Interviewer: How does a small helical protein grip a patch where aromatic and aliphatic side chains lie among charged ones? That is the problem posed by this site on an ABC transporter substrate-binding protein from Pseudomonadota.

The target: MTPSSCAISLQGIHYAFAGNTVLNALDLKVESGEVVALLGPSGCGKSTLLKLLAGLLQPQRGEIYFGSQRVASANSMLPPEQRDLGMVFQDYALWPHMSVAQNVDFPLRMRKIPLSERQLRVRTALDRVGLTEMANRKPSDLSGGQQQRVALARAIVAGPQILLFDEPLSNLDSELRETLCREIAGLLRQSGTTAVYVTHDRHEAELLADRIVHLSFGAVSAIRTVTSSSGKST

The starting 73-residue minibinder: MKEKIEELKKRLEKLEKELEDEDPKFLAEIILEEVDSVESAKKLVKMIVGSGGVNVPALSGALESVREIAKEE

Predicted complex (target, then binder):
């Protein structure tokens, strides 16, 4: 793997919806293995930026690179399945008719990974989020925190080069938010996976991120490096 | 929009009958069962993206249609 294959680079990104500019000449680089939190007011472009990274929207100008690979431009883009991403949503987005194990298995099944390898990788992912004993449950039988842990396991099971989080903890009570936030931070630290974490909660950003990026009026308005009293990596 | 969903389902029913592989048929059945509104299309798109995307070339057009329906307000 080359050093540049896991970095994210948005270069001069423009996107408008129904004639209204949402992103305006946005430049942002996330280094390989870096966790960046995106903060900003409602409507500032955070969700649109995630959709562009995920392959759900195409930029009208500019380019997006994952490492040395261009994944999007005004003329073309790779769909989500060709971007090697994991993504975690606020509302979990689990397949309701599938068990916990089946939800986590689905990314591997779609990649046609053999059953014996899939079973091992699913067990490993469930162990990492503390849900091994829940493998046969359906999402409707789970608490919100447990559902989000399933979504997290699903996002990491294929070993993606990039993880995207769209306000993943905002539906949870404060005690559970703190617990899961620390678990996500631990998983990101251990894996070294490049991540973009969208949140309204400054405490989450401070706990998780290497840098906090503020968006305002469709562009980066401020960047701050997170300093930890625990002496983490600096 | 209801018309776009009906056109998607009609095309997908024809395609499903011609599919032989289990995974494309399984996904086609989910789309037929689950997508009946803009909101359900948005939910399906999230489930697909949350799963890391779906790489099933036989359904690429149908999946594109679901994504287009999901963009509606």
């Amino acid at each position: 793997m080359t050093p540049s294959s896991c970095a994210i680079s948005l270069q001069g990104i423009h996107y408008a919806f129904a004639g209204n500019t949402v992103l305006n000449a946005l430049d942002l680089k996330v280094e390989s293995g870096e966790v960046v939190a995106l903060l900003g007011p409602s409507g500032c472009g955070k969700s649109t930026l995630l959709k562009l990274l995920a392959g759900l929207l195409q930029p009208q100008r500019g380019e997006i690179y994952f490492g040395s690979q261009r994944v999007a431009s005004a003329n073309s883009m790779l769909p989500p399945e060709q971007r090697d991403l994991g993504m975690v949503f606020q509302d979990y987005a689990l397949w309701p008719h599938m068990s916990v194990a089946q939800n986590v298995d689905f990314p591997l099944r779609m990649r046609k990974i053999p059953l014996s390898e899939r079973q091992l990788r699913v067990r490993t992912a469930l162990d990492r989020v503390g849900l091994t004993e829940m493998a046969n449950r359906k999402p409707s039988d789970l608490s919100g925190g447990q559902q989000q842990r399933v979504a997290l396991a699903r996002a990491i099971v294929a070993g993606p080069q990039i993880l995207l989080f769209d306000e993943p903890l905002s539906n949870l009570d404060s005690e559970l938010r703190e617990t899961l936030c620390r678990e996500i931070a631990g998983l990101l630290r251990q894996s070294g996976t490049t991540a973009v974490y969208v949140t309204h909660d400054r405490h989450e950003a401070e706990l998780l991120a290497d840098r906090i990026v503020h968006l305002s009026f469709g562009a980066v308005s401020a960047i701050r490096t997170v300093t930890s009293s625990s002496g983490k990596s600096t | 929009m209801k018309e776009k969903i009906e056109e998607l389902k009609k095309r997908l029913e024809k395609l499903e009958k011609e599919l032989e592989d289990e995974d494309p048929k399984f996904l086609a059945e989910i789309i037929l069962e689950e997508v009946d509104s803009v909101e359900s299309a948005k939910k399906l798109v999230k489930m697909i993206v949350g799963s890391g995307g779906v790489n099933v070339p036989a359904l690429s057009g149908a999946l594109e249609s679901v994504r287009e329906i999901a963009k509606e307000e």

Designer: The structures are computed, and every verdict on binding is read from their interfaces, not measured. Initially, the binder's second helix lies along the target's Trp95, His97, Phe106, Arg109 and Met110. Its third runs from Trp95 to the target's Leu56, Pro80 and Phe89. Each variant is compared with the parent, the best design so far.

Interviewer: What about I30S with E33R, in the second helix? Ile30 rests against the target's Trp95 and His97, while Glu33 has no lasting contact.

Designer: Predicted binding is improved, and both substitutions carry forward. Ser30 keeps Trp95 and hydrogen-bonds to His97, which Arg33 also touches. The binder's Leu27 gains the target's Met110, and its Glu34 reaches Trp95 and Pro96. A smaller residue at 30 may let the helix settle closer, though neither substitution is tested alone.

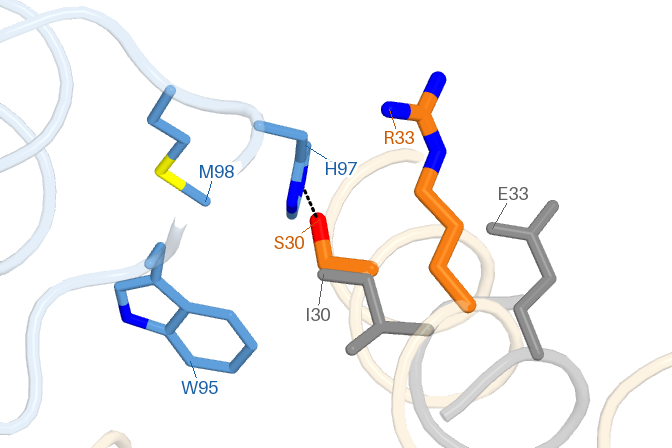
I30S and E33R near the target's Trp95 and His97, with old side chains gray, new ones orange and target residues blue. The close-ups each come from a single predicted structure, whose polar contacts are dashed; some don't hold up in repeat predictions, and the text doesn't count them.

Interviewer: And S51Y? In the third helix, Ser51 hydrogen-bonds to the target's Trp95 and touches Phe106.

Designer: The modelled interaction gets much weaker. Tyr51 meets the target's Phe106, Pro107 and Met110, but the hydrogen bond to Trp95 is gone. The ring probably takes more room than this spot offers.

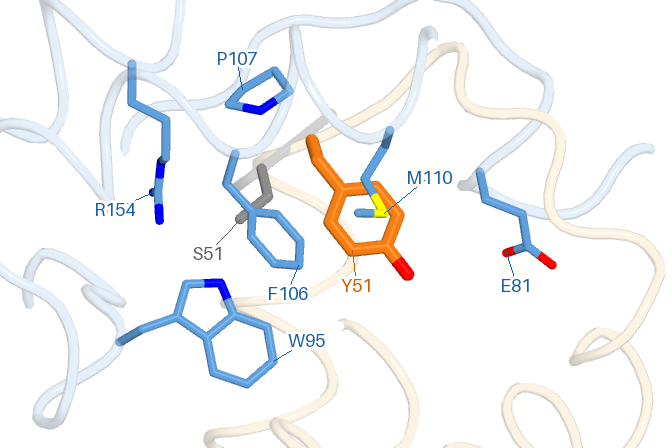
S51Y among the target's Trp95, Phe106, Pro107 and Met110.

Interviewer: Take E22W with F26Y, in the second helix. Glu22 grazes the target's Arg109, and Phe26 lies against Met98, Phe106 and Arg109.

Designer: That variant underperforms badly in silico. Trp22 reaches Met98 and Arg109, but Tyr26 holds no steady contact, and the binder's Leu27 loses the target's Met110. The added hydroxyl may suit this greasy patch poorly, or the tryptophan may displace the ring.

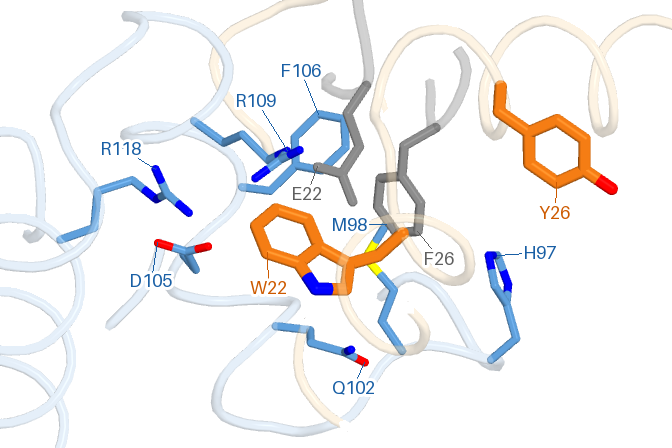
E22W and F26Y near the target's Met98, Phe106 and Arg109.

Interviewer: How do D23N and N55R fare? Asp23 forms a salt bridge with the target's Arg109 and touches Met110; Asn55, in a loop, touches its Glu81.

Designer: Predicted binding is essentially unchanged, so the parent stays. Asn23 hydrogen-bonds to Arg109's side chain and backbone, while Arg55 shifts to the target's Gln82. Hydrogen bonds may stand in for the salt bridge, unless the two substitutions offset each other.

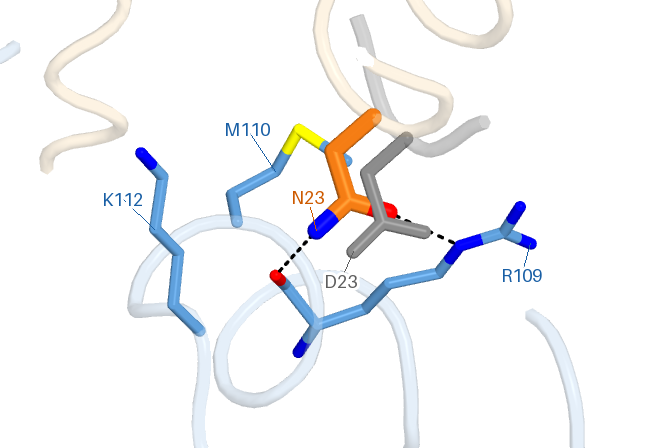
D23N beside the target's Arg109 and Met110.

Interviewer: What does V35L do? Val35 sits in a binder loop without steady target contact.

Designer: It outperforms the parent in silico and is kept. Leu35 makes no steady contact either, and a salt bridge from the binder's Arg67 to the target's Glu81 disappears. The contacts don't explain the gain.

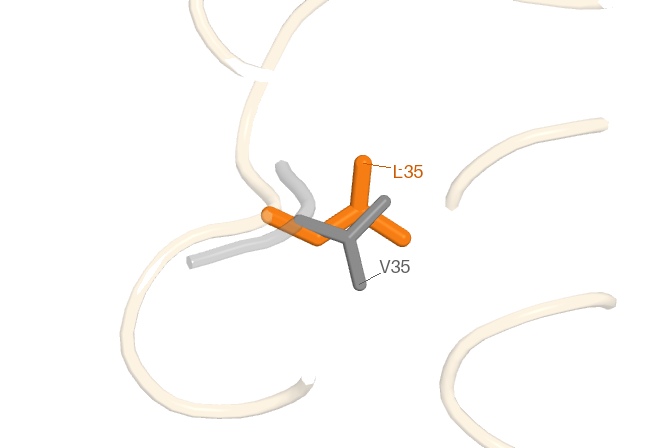
V35L, with no target residue close enough to draw.

Interviewer: Consider L27R with S30I. Leu27 touches the target's Phe106 and Met110, and Ser30 has its Trp95 contact and His97 hydrogen bond.

Designer: Predicted binding is sharply reduced. Arg27 finds no stable partner, and Ile30 touches Trp95, His97 and Met98 without the hydrogen bond. A charge probably suits that hydrophobic patch poorly, but the restored bulk at 30 may share the blame.

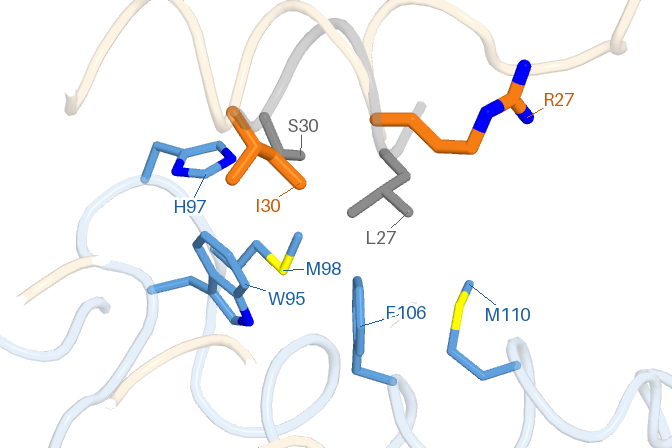
L27R and S30I near the target's Trp95, His97, Phe106 and Met110.

Interviewer: And L32V? Leu32 is in the second helix, with no regular target contact.

Designer: The modelled interaction gets weaker. Val32 also stays clear, while the binder trades a Glu22 salt bridge to the target's Arg109 for one from Asp21 to the target's Lys112. Valine favors helices less than leucine does, so the cost may lie in the binder's fold.

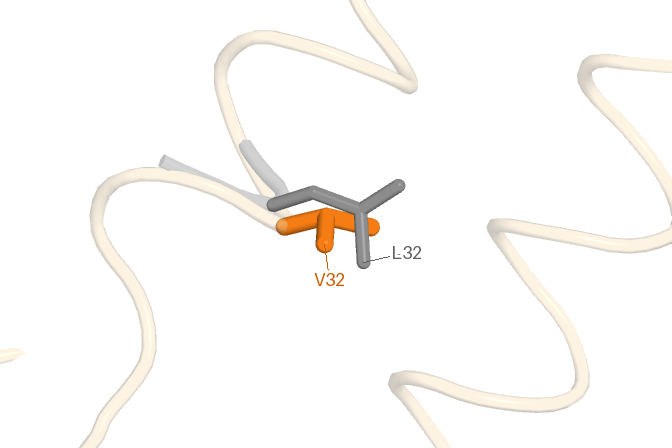
L32V, with no target residue within drawing range.

Interviewer: What happens with V49F? Val49, in the third helix, nestles among the target's Leu56, Pro80, Met87 and Phe89.

Designer: It falls far below the parent in silico. The binder can no longer be placed reliably, so new contacts can't be read. Presumably the pocket is too tight for a phenyl ring.

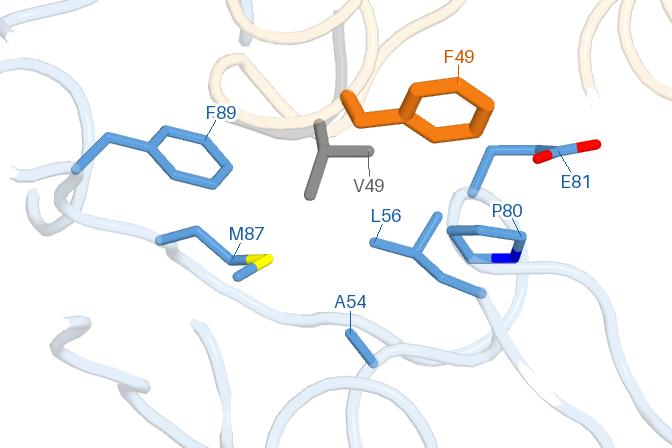
V49F with the target's Leu56, Pro80, Met87 and Phe89.

Interviewer: How about L44D? Leu44, on the same helix, leans on the target's Trp95.

Designer: Predicted binding drops steeply, and the binder's position again becomes uncertain. A carboxylate is costly to strip of water and would be a poor replacement for leucine against an indole ring.

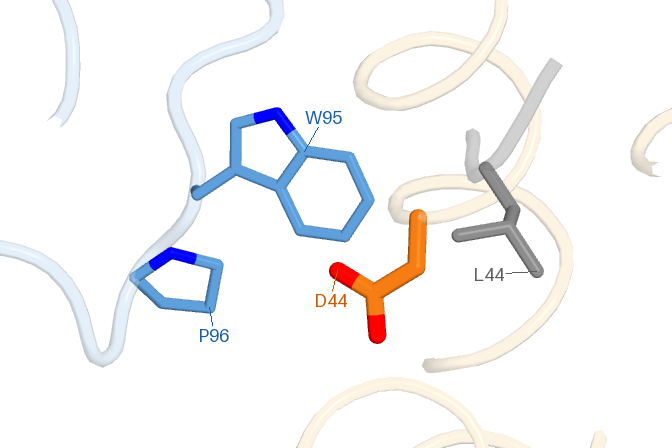
L44D near the target's Trp95 and Pro96.

Interviewer: Suppose L27V is paired with L44W. Leu27 meets the target's Phe106 and Met110, and Leu44 its Trp95.

Designer: The modelled interaction becomes far weaker. Trp44 still touches Trp95, but Val27 only brushes Phe106 and loses Met110. Valine seems too short, and tryptophan may be too bulky; their effects can't be separated.

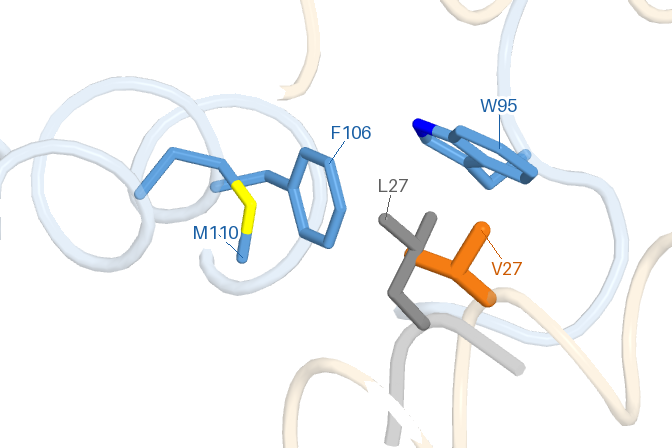
L27V facing the target's Trp95, Phe106 and Met110.

Interviewer: What of E16A with M47I? Glu16, in the first helix, has no steady contact. Met47, in the third, lies along the target's Ala93, Leu94 and Trp95.

Designer: The modelled interaction gets stronger, making this the parent. Ile47 keeps all three partners, and Ala16 has none. The binder's Glu34 now hydrogen-bonds to the target's His97 in place of Ser30, and its Ser51 gains the target's Pro107. Stiffer isoleucine may fit better, or alanine may steady its helix.

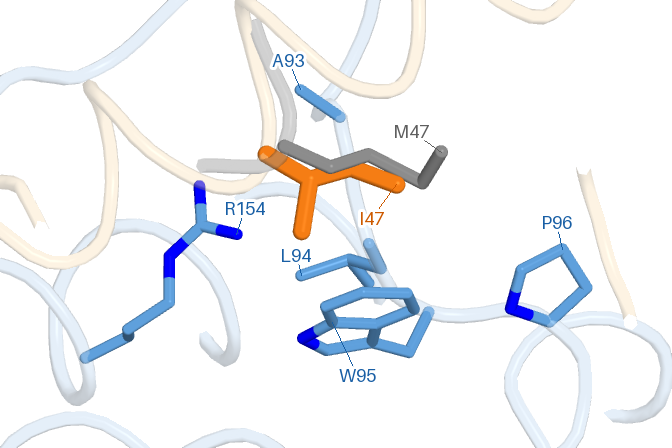
M47I against the target's Ala93, Leu94 and Trp95.

Interviewer: And S30V with G52A? Ser30 touches the target's Trp95, while the loop residue Gly52 skims its Pro80, Glu81, Leu85 and Arg111.

Designer: This pair underperforms by a wide margin in silico. Val30 retains Trp95 and Ala52 makes a backbone hydrogen bond to Arg111, but the binder's Glu34 loses Trp95 and its Asn55 loses Glu81. Either added bulk could prevent close seating.

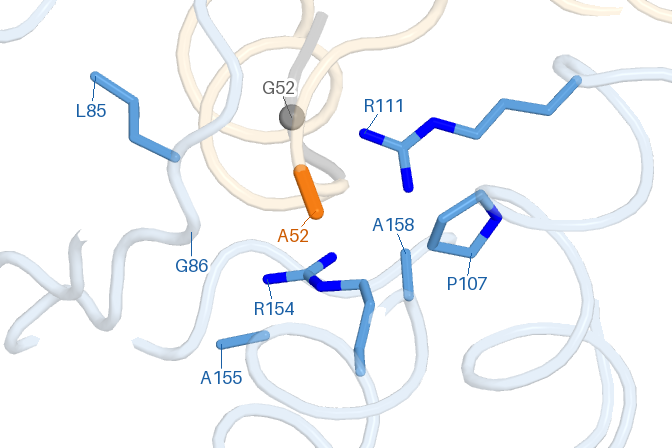
G52A near the target's Leu85, Arg111 and Arg154.

Interviewer: Take E34D with V54R. Glu34 touches the target's Trp95, Pro96 and His97, hydrogen-bonding to the histidine. Val54, in the loop, touches its Phe106 and Met110.

Designer: Predicted binding is reduced. Asp34 hardly reaches those three residues. Arg54 keeps Met110 but leaves Phe106 and approaches the target's Arg111. Lost reach and charge repulsion could both contribute.

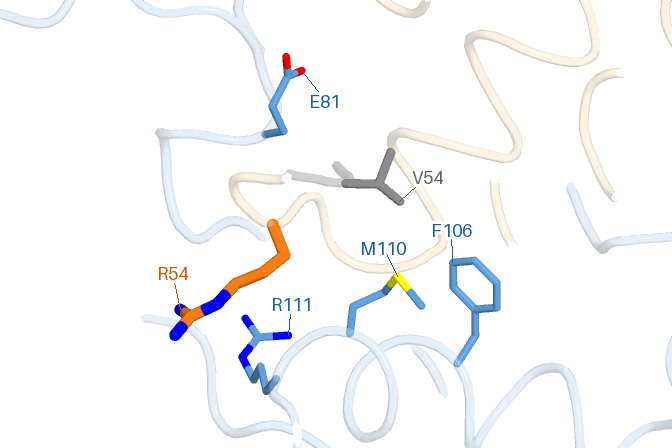
V54R near the target's Phe106, Met110 and Arg111.

Interviewer: What about R33M and K43E? Arg33 touches the target's His97, and Lys43, in the third helix, grazes its Leu94 and Pro96.

Designer: The variant underperforms in silico. Met33 preserves the His97 contact, while Glu43 lies near the target's Asp91. Repulsion between those acids is plausible, though losing the arginine may matter too.

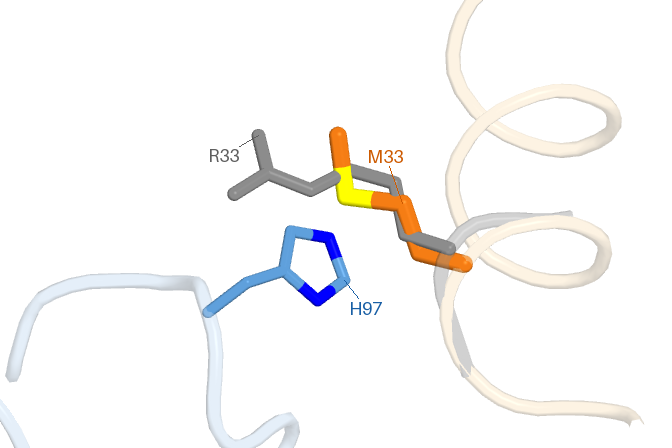
R33M beside the target's His97.

Interviewer: And E22Q with V54I? Glu22 only skims the target's Arg109; Val54 meets Phe106 and Met110.

Designer: Here the modelled interaction weakens. Gln22 still skims Arg109, and Ile54 keeps both partners and adds a backbone hydrogen bond with the target's Glu81. The binder's Ser51 loses the target's Pro107, but the contacts offer no clear explanation.

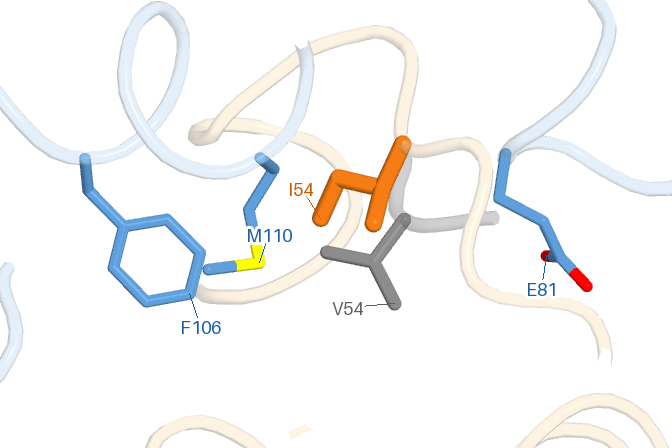
V54I with the target's Glu81, Phe106 and Met110.

Interviewer: How does V49L compare? In this parent, Val49 touches the target's Leu56, Pro80 and Phe89.

Designer: Predicted binding is reduced. Leu49 adds the target's Ala54 and Met87, yet the binder's Ser51 loses Pro107 and its Val54 loses Phe106. As with phenylalanine, a larger side chain seems to push the binder out of place.

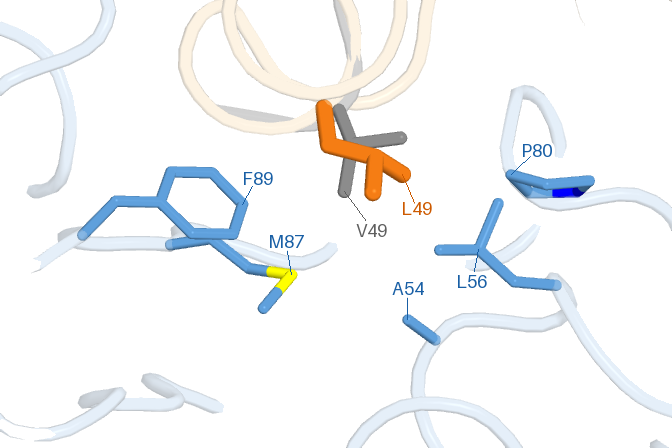
V49L among the target's Ala54, Leu56, Pro80, Met87 and Phe89.

Interviewer: What about K46R with S51L? Lys46 touches the target's Phe89 and forms a salt bridge with Asp91. Ser51 touches Phe106 and Pro107, its backbone hydrogen-bonding to Arg111.

Designer: The modelled interaction gets weaker. Arg46 keeps both partners. Leu51 retains Phe106 and the Arg111 bond and exchanges Pro107 for Glu81 and Met110, but the binder's Gly50 loses its backbone hydrogen bond to the target's Arg154. Crowding at 51 would fit the tyrosine result, although Arg46 may contribute.

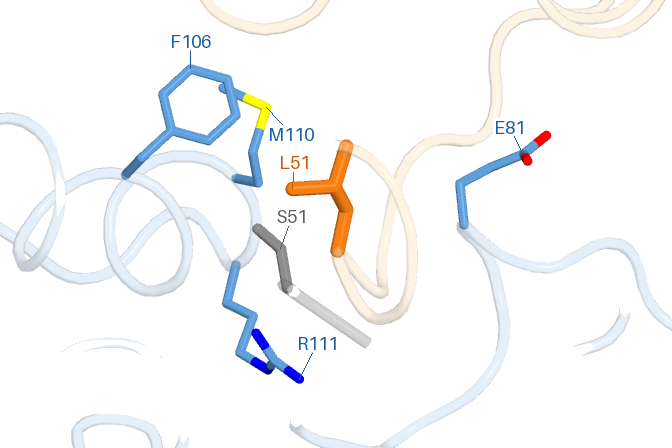
S51L near the target's Glu81, Phe106, Met110 and Arg111, with the old binder laid onto the new pose.

Interviewer: Which design is best overall?

Designer: The one carrying E16A, I30S, E33R, V35L and M47I. Its predicted binding is greatly improved over the start, and its interface is modelled with confidence.

Its sequence: MKEKIEELKKRLEKLAKELEDEDPKFLAESILRELDSVESAKKLVKIIVGSGGVNVPALSGALESVREIAKEE

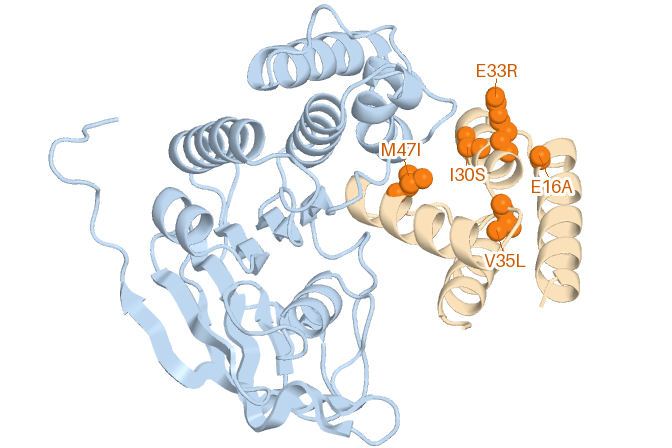
The final complex, with the target pale blue, the binder pale orange and side chains that differ from the start as orange spheres.

Interviewer: So what does this target want from a binder?

Designer: The predictions favor closely fitted hydrophobic side chains: Leu44 and Ile47 against the target's Trp95, Phe26, Leu27 and Val54 around its Phe106, and Val49 in the pocket by its Leu56, Pro80 and Phe89. They favor small residues at binder positions 30 and 50 to 52, where the backbone bonds to the target's Arg154 and Arg111.

Around that core, the favored design pairs Lys46 with the target's Asp91, Arg33 and the long Glu34 with its His97, and Asp23, or perhaps asparagine, with its Arg109. Leucines at 32 and 35 help in the models without steady target contact.

The predictions disfavor extra bulk at 49 and 51 and an acid at 44. Less certainly, since those substitutions come in pairs, they disfavor a charged or shortened residue at 27 and like charges near the target's Asp91 or Arg111.